The target is a fimbrial outer membrane usher protein from Enterobacteriaceae.

Target sequence: MVDFETETSKPFYFLARRADGEPLTFGYEVEDDEGNNVGLVGQGSRVFIRTEKVPVSVKVATDKQQGLFCKITFDKQIDENNVYICR

Starting binder sequence: NSEEETKEEIRQIKKRLNRFQKELKNIISMKKKNSEEAKKKIKKLLNNLQVFEDFLKEEYEEAGDKDKELIKVILQALKIIKRMKKQLIKLSQ

This is the structural model for those sequences.
């Protein structure tokens, strides 16, 4: 099977909330496992990332200056009907 | 309430853009622009601008015509980001 989107990053969107049930703040930065900025939290607590594939996890910087993050983990696919929890 | 949410979203876009502009000014004011410190700051700012640009393009597509004020701010931010990226590329030469 040939994947016509090979070797380029692509956008992924998913809904997420904090562990306490509150929405994530618009503009929070999203990082990969290496600390690279790969996305941001958008309108309605919808998270945008641009990666080559669905990552195992990402971190959302809730206070980057203090080094505070929460983590979102994926199971191979991003389910558009799911609300992910950032722990 | 969606009107208050839109106002806050606009404020956050402008706040982040202003922060990037300050970072660019700081880089421009460095006396040793070819130092390893300057090169790292340029590369990091370019990356962050690219991610922000991509994010804004996606938010533009998702906002639709109903959020005219938000769309206007996004388009203005994209123009500024494009100019900043050109300036940073020139500084890296």
């Amino acid at each position: 099977m040939v994947d016509f989107e090979t070797e380029t990053s692509k956008p992924f969107y998913f809904l997420a909330r904090r562990a306490d049930g509150e929405p994530l703040t618009f503009g929070y930065e999203v990082e990969d496992d290496e600390g690279n900025n790969v996305g941001l939290v958008g309108q309605g607590s919808r998270v945008f990332i641009r990666t080559e594939k669905v990552p195992v996890s990402v971190k959302v910087a809730t206070d980057k200056q203090q080094g505070l993050f929460c983590k979102i983990t994926f199971d191979k696919q991003i389910d558009e009907n799911n609300v992910y929890i950032c722990r | 309430n969606s009107e208050e949410e839109t106002k806050e979203e606009i404020r956050q876009i402008k706040k982040r853009l202003n922060r990037f502009q300050k970072e660019l000014k700081n880089i421009i004011s460095m006396k040793k622009k070819n130092s390893e410190e300057a090169k790292k700051k340029i590369k990091k700012l370019l990356n962050n601008l690219q991610v922000f640009e991509d994010f804004l393009k996606e938010e533009y597509e998702e906002a639709g015509d109903k959020d005219k004020e938000l769309i206007k701010v996004i388009l203005q931010a994209l123009k500024i980001i494009k100019r900043m990226k050109k300036q940073l590329i020139k500084l890296s030469q």

None of these binders has been made or tested, so every structure and binding effect is a computed prediction.

Q: Binder F52, on helix 2, rests against L40 in a target strand. In which direction is F52H predicted to shift affinity?

A: Downward; affinity likely drops. H52 only grazes target L40. Elsewhere, binder R16 meets target G27 and binder E58 pairs with target R46, while binder E59 stops packing on target Q43. The smaller, more polar ring probably covers the hydrophobic leucine less well. The starting design remains the parent.

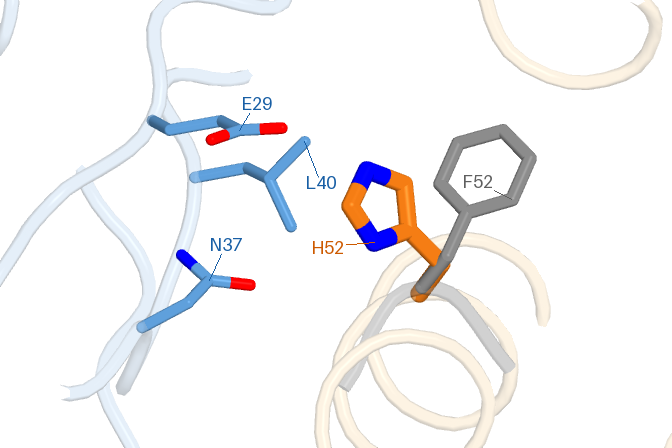
F52H near target E29, N37 and L40, with the old side chain gray, the new one orange and target residues blue. These views use one predicted model apiece and draw its polar contacts as dashes; the text counts only contacts that most of the models share.

Q: Binder D54, on helix 2, lies against target F48 and forms a salt bridge with target R50. Would D54N be a predicted gain or loss for binding?

A: A loss. N54 keeps the F48 contact, but its neutral amide cannot form the salt bridge. Binder E59 also loses its packing on target Q43 and its hydrogen bond to that residue's backbone. Either change could contribute, so this does not establish that position 54 needs an acid. The parent stays.

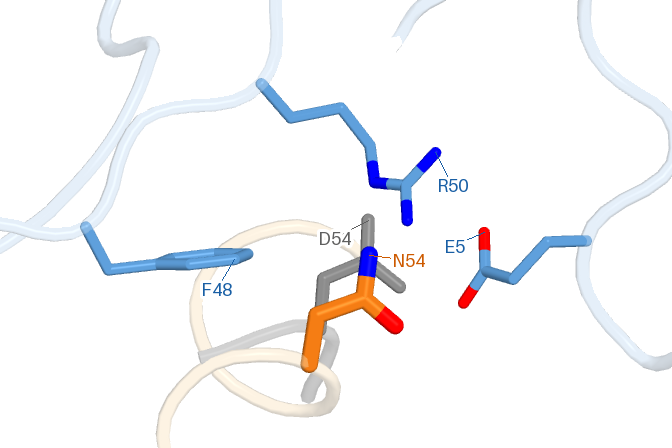
D54N with target E5, F48 and R50.

Q: Binder E59, on helix 2, packs against target G42 and Q43 and hydrogen-bonds to both the side chain and backbone of Q43. How is E59S expected to alter recognition of the target?

A: Predicted recognition worsens. S59 merely brushes target F26. Binder E9 picks up a hydrogen bond to target Q43, but binder I13 slips off F26. Serine is probably too short to reach the partners of glutamate, and the replacement is dropped.

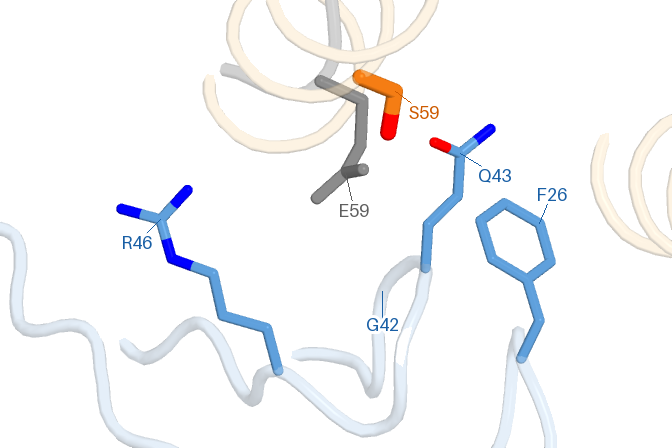
E59S with target F26, G42, Q43 and R46.

Q: Binder R19, on helix 1, forms a salt bridge with target E29. How would you characterise the modelled impact of R19E on the bound state?

A: The bound state is predicted to be stabilised. E19 now sits near the like charge of target E29, and binder R16 loses its packing on target L40. Both changes look unfavourable, so the contacts do not explain the result. R19E is carried forward in the new parent.

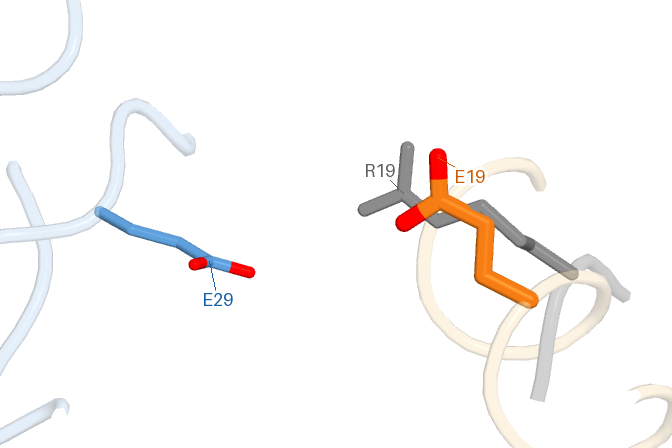
R19E beside target E29.

Q: Binder E9, on helix 1, leans on F26 in a target loop. Is the E9R variant predicted to bind more strongly?

A: No, it is predicted to bind far more weakly. R9 keeps F26 and adds packing and a hydrogen bond with target Q43, while binder R16 packs on target E29. Binder Q12, however, loses F26. The long, positive side chain may disturb the fit around that ring, though the contacts hardly account for so large a drop. The parent keeps E9.

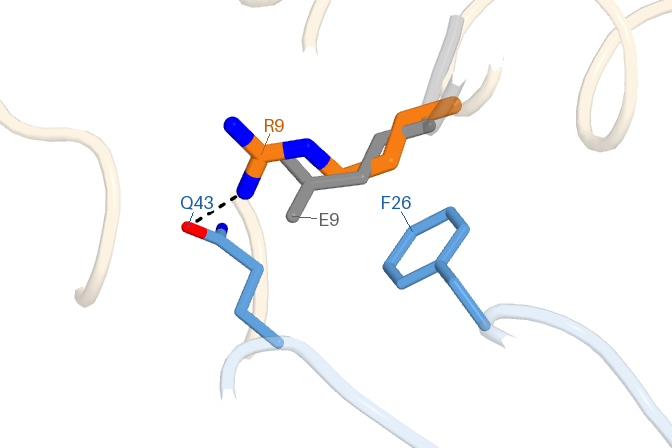
E9R with target F26 and Q43.

Q: In the parent carrying R19E, binder E59 touches target F26, G42 and Q43, and hydrogen-bonds with Q43 through side-chain and backbone atoms. Which way is E59S predicted to move affinity in this setting?

A: Sharply downward; affinity likely falls a long way. S59 has no lasting contact with the target. Binder E9 packs on and hydrogen-bonds to target Q43, and binder N47 bonds to the backbone of target N37, but these evidently fail to compensate. Again, serine seems to lack the reach, and E59 stays.

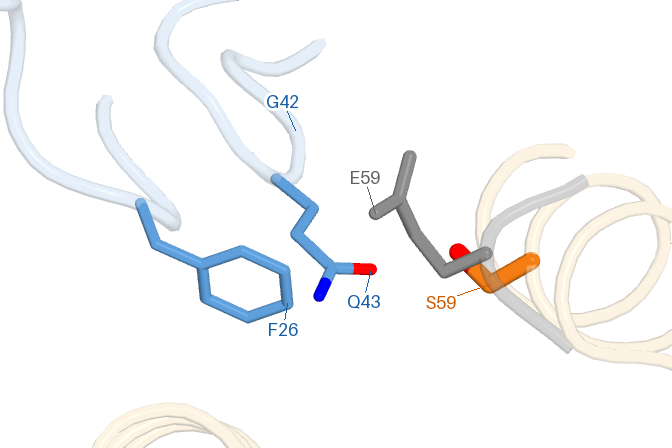
E59S with target F26, G42 and Q43.

Q: Binder R16, on helix 1, makes a salt bridge with target E29. Would R16N be a gain or a loss for predicted binding?

A: A gain. N16 gives up the salt bridge and hydrogen-bonds to target K64 and the backbone of target G27. Binder Q12 also settles against target G27 and Y28. A compact amide can both donate and accept hydrogen bonds, and it may let helix 1 fit this strand more closely. R16N joins R19E in the parent.

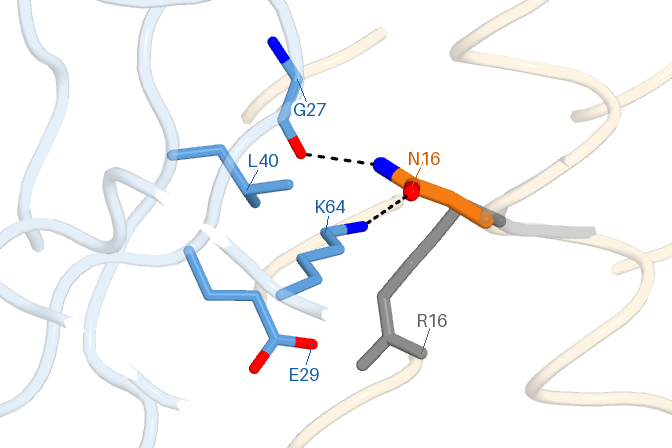
R16N with target G27, E29, L40 and K64.

Q: Binder E9 touches target F26, while binder D54 touches target F48 and pairs with target R50. Binder E58, on helix 2, packs on and hydrogen-bonds to target Y13 and pairs with target R46. How are E9N, D54A and E58S together expected to alter recognition?

A: Predicted recognition improves. N9, A54 and S58 keep the packing on target F26, F48 and Y13, respectively, while both salt bridges and the Y13 hydrogen bond disappear. Smaller, neutral side chains may fit with a lower cost of shedding water, but no single replacement can take the credit. The R50 salt bridge is evidently dispensable in this combination. All three enter the parent.

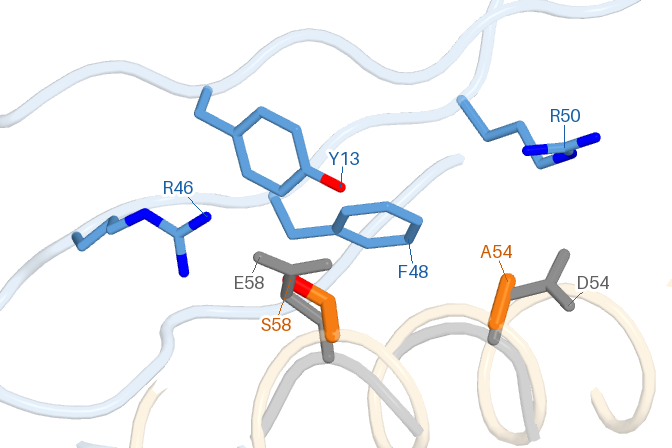
E58S and D54A with target Y13, R46, F48 and R50.

Q: Binder F55, on helix 2, contacts target F26, L40, V41, G42 and F48. What impact is F55L predicted to have on the bound state?

A: The modelled bound state is greatly destabilised. The variant cannot be placed reliably on the target, so its contacts are unknown. Leucine is hydrophobic too, but probably cannot fill the space that a broad, flat ring occupies among these residues. F55 is retained.

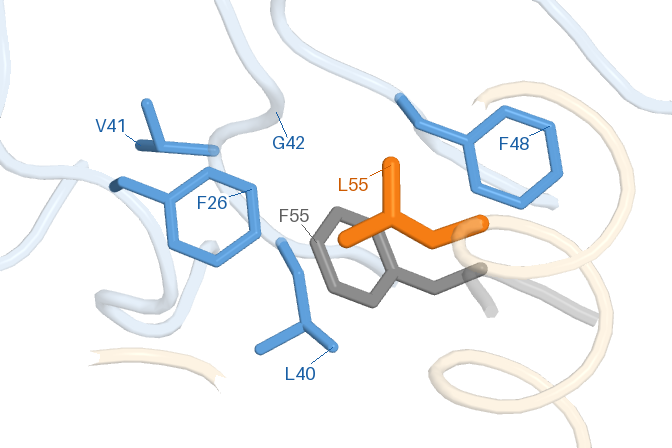
F55L with target F26, L40, V41, G42 and F48.

Q: Binder E59 now forms a salt bridge with target R46, alongside its packing on target F26, G42 and Q43 and its hydrogen bonds with Q43. Is the E59D variant predicted to bind more strongly?

A: No, predicted binding is much weaker, and no trustworthy bound arrangement emerges. Aspartate keeps the charge but is one carbon shorter. Together with the serine variants, this suggests that reach matters here and charge alone is insufficient. The parent is unchanged.

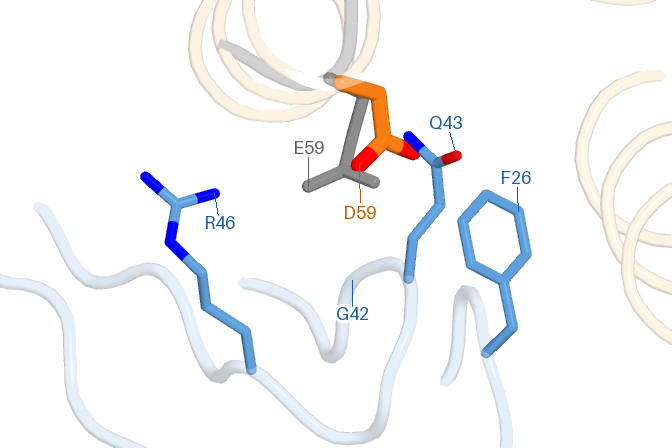
E59D laid onto the earlier design's pose, with target F26, G42, Q43 and R46.

Q: Binder K7, on helix 1, has no persistent target contact. Predict the direction in which K7R shifts affinity.

A: Neither direction; affinity is likely about the same. R7 also stays clear of the target, so exchanging one positive side chain for another presumably matters little. The parent keeps K7.

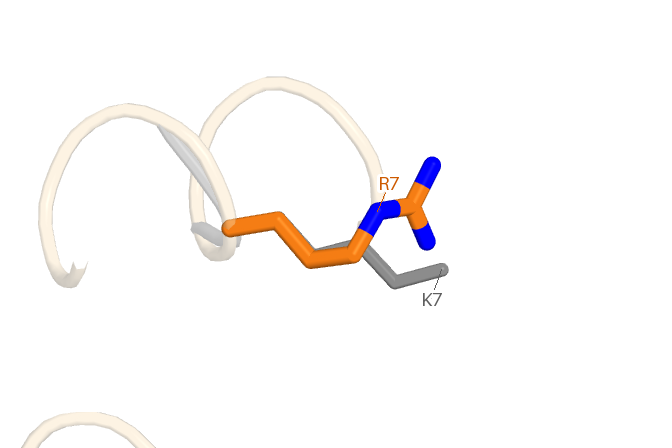
K7R, with no target residue close enough to be drawn.

Q: Binder N48, on helix 2, just brushes N37 in a target loop. Would D48 in its place, the N48D replacement, be a predicted gain or loss?

A: Neither one. D48 forms a hydrogen bond with target N37, but such a bond may simply replace one that each side chain could make with water. N48D is not carried forward.

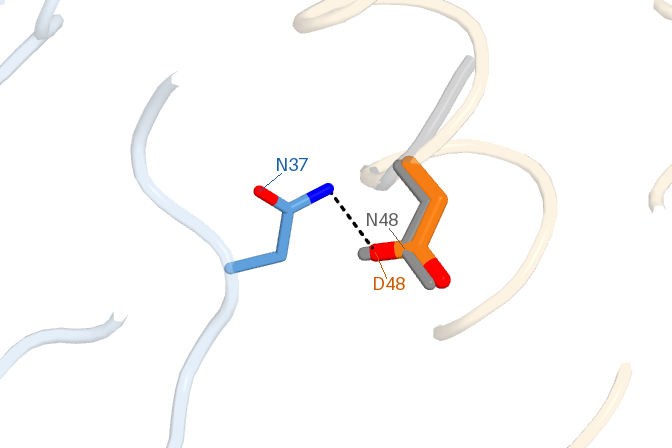
N48D beside target N37.

Q: Binder E62, on helix 2, forms a salt bridge with target R46. How is E62L expected to alter recognition?

A: Predicted recognition is essentially unchanged. L62 packs against R46 instead. Arginine offers a nonpolar stem as well as a charged tip, so packing may make up for the lost pairing, or the pairing may contribute little. The parent keeps E62.

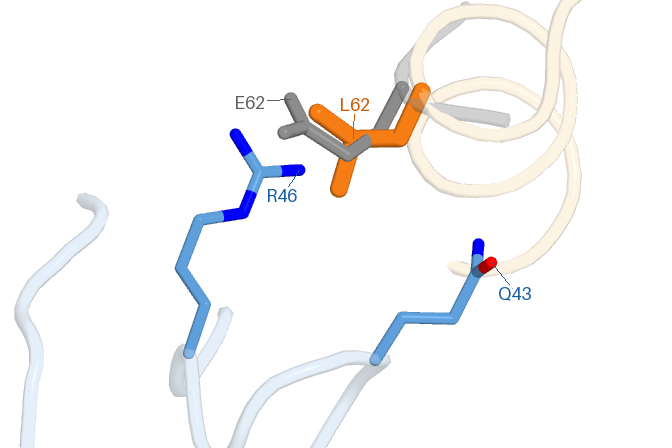
E62L with target Q43 and R46.

Q: Binder S92, at the end of helix 3, makes no regular contact with the target. How would you characterise the modelled impact of S92G on the bound state?

A: The predicted bound state is practically unaltered. G92 makes no steady contact either. Glycine can loosen a helix, but that probably costs little so near the chain's end. S92 stays.

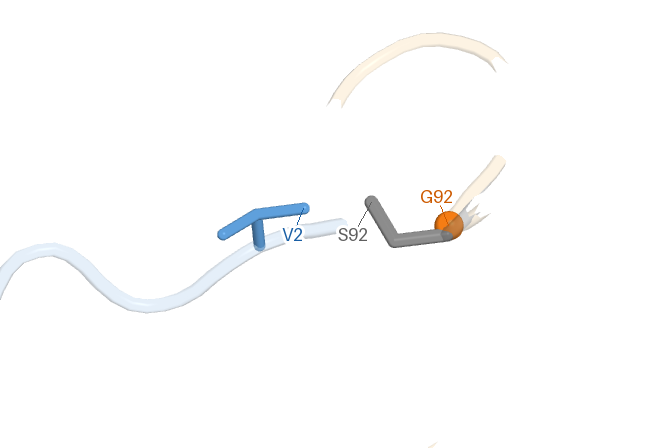
S92G with target V2.

Q: Binder E62 still pairs with target R46. Is the E62H variant predicted to bind more strongly?

A: No, predicted binding is comparable. H62 packs on R46 and hydrogen-bonds to it, while binder S58 loses contact with target Y13. With glutamate, leucine and histidine faring alike, this position appears tolerant of quite different chemistry. The parent is retained.

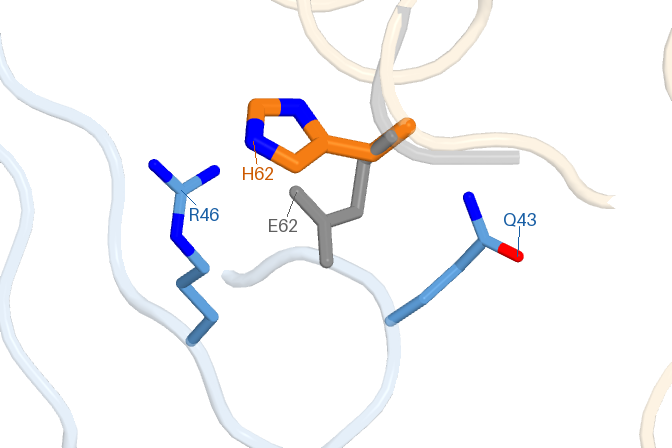
E62H with target Q43 and R46.

Q: Binder L24, on helix 1, has no sustained contact with the target. In which direction is L24H predicted to shift affinity?

A: Neither direction; affinity likely holds level. H24 does not engage the target either. Binder E62 loses its salt bridge with target R46, which fits the idea that this pairing is optional. The replacement is set aside.

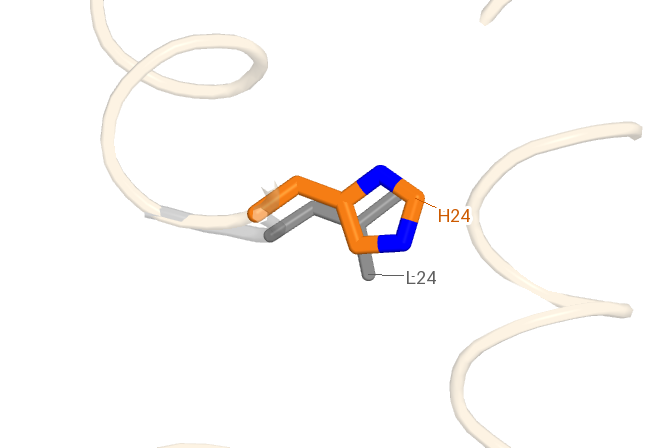
L24H, with no target residue near enough to be shown.

Q: Binder Q12, on helix 1, lies against target F26, G27 and Y28. Would Q12K be a gain or a loss for predicted binding?

A: A loss. K12 keeps only the F26 contact. Neutral glutamine probably lies along the strand more comfortably than a charged lysine, which may also be repelled by target K64. Q12 remains in the parent.

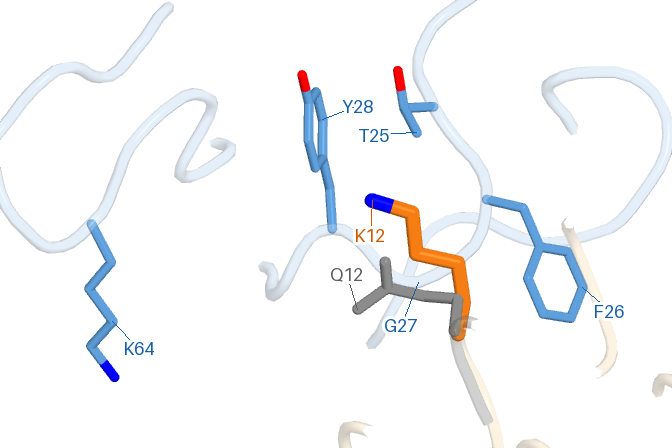
Q12K with target T25, F26, G27, Y28 and K64.

Q: Binder N47, on helix 2, hydrogen-bonds to the backbone of target N37. How is N47Y expected to alter recognition?

A: Predicted recognition is about the same. Y47 keeps a hydrogen bond to that backbone and adds packing on N37, while binder Q50 bonds to the backbone of target F4. These additions may be too peripheral to help, and the parent keeps N47.

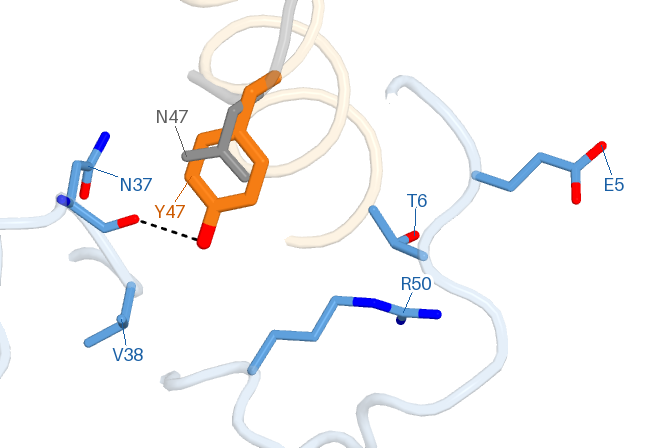
N47Y with target E5, T6, N37, V38 and R50.

The best design carries E9N, R16N, R19E, D54A and E58S. It is predicted to bind far better than the starting design, with a confidently modelled interface.

Final binder sequence: NSEEETKENIRQIKKNLNEFQKELKNIISMKKKNSEEAKKKIKKLLNNLQVFEAFLKSEYEEAGDKDKELIKVILQALKIIKRMKKQLIKLSQ

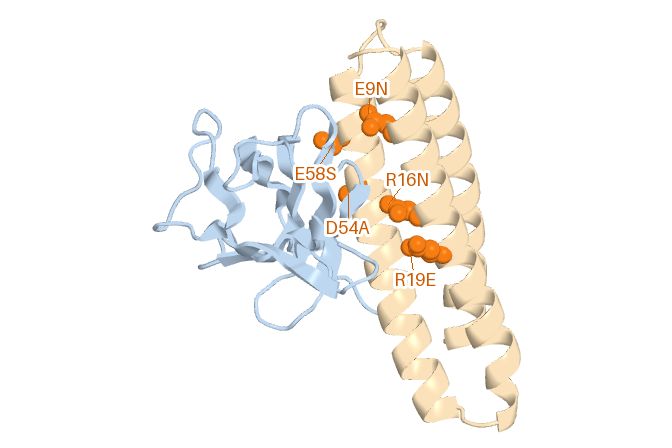
The final complex, with the target pale blue, the binder pale orange and side chains that differ from the start as orange spheres.

The predictions favor an interface anchored by helix 2. Binder position 55 wants a broad aromatic ring among target F26, L40, V41, G42 and F48, and position 52 prefers phenylalanine to histidine against target L40. Position 59 wants the length and hydrogen bonding of glutamate to reach target Q43 and R46. Small, neutral A54 and S58 suit target F48 and Y13, though they were tried only together with N9.

On helix 1, the predictions favor neutral side chains: binder N9, Q12 and I13 around target F26, and N16 bonding to target K64 and the G27 backbone. Glutamate is preferred to arginine at binder position 19, and in the final model it pairs with target K64. Binder positions 7, 24, 47, 48, 62 and 92 tolerate the replacements tried.

The predictions argue against shortening binder E59, reducing F55 to leucine, making D54N alone, or placing long, positive side chains at binder positions 9, 12, 16 and 19. Fit around the hydrophobic patch and target Q43 appears to matter more than adding salt bridges or peripheral contacts.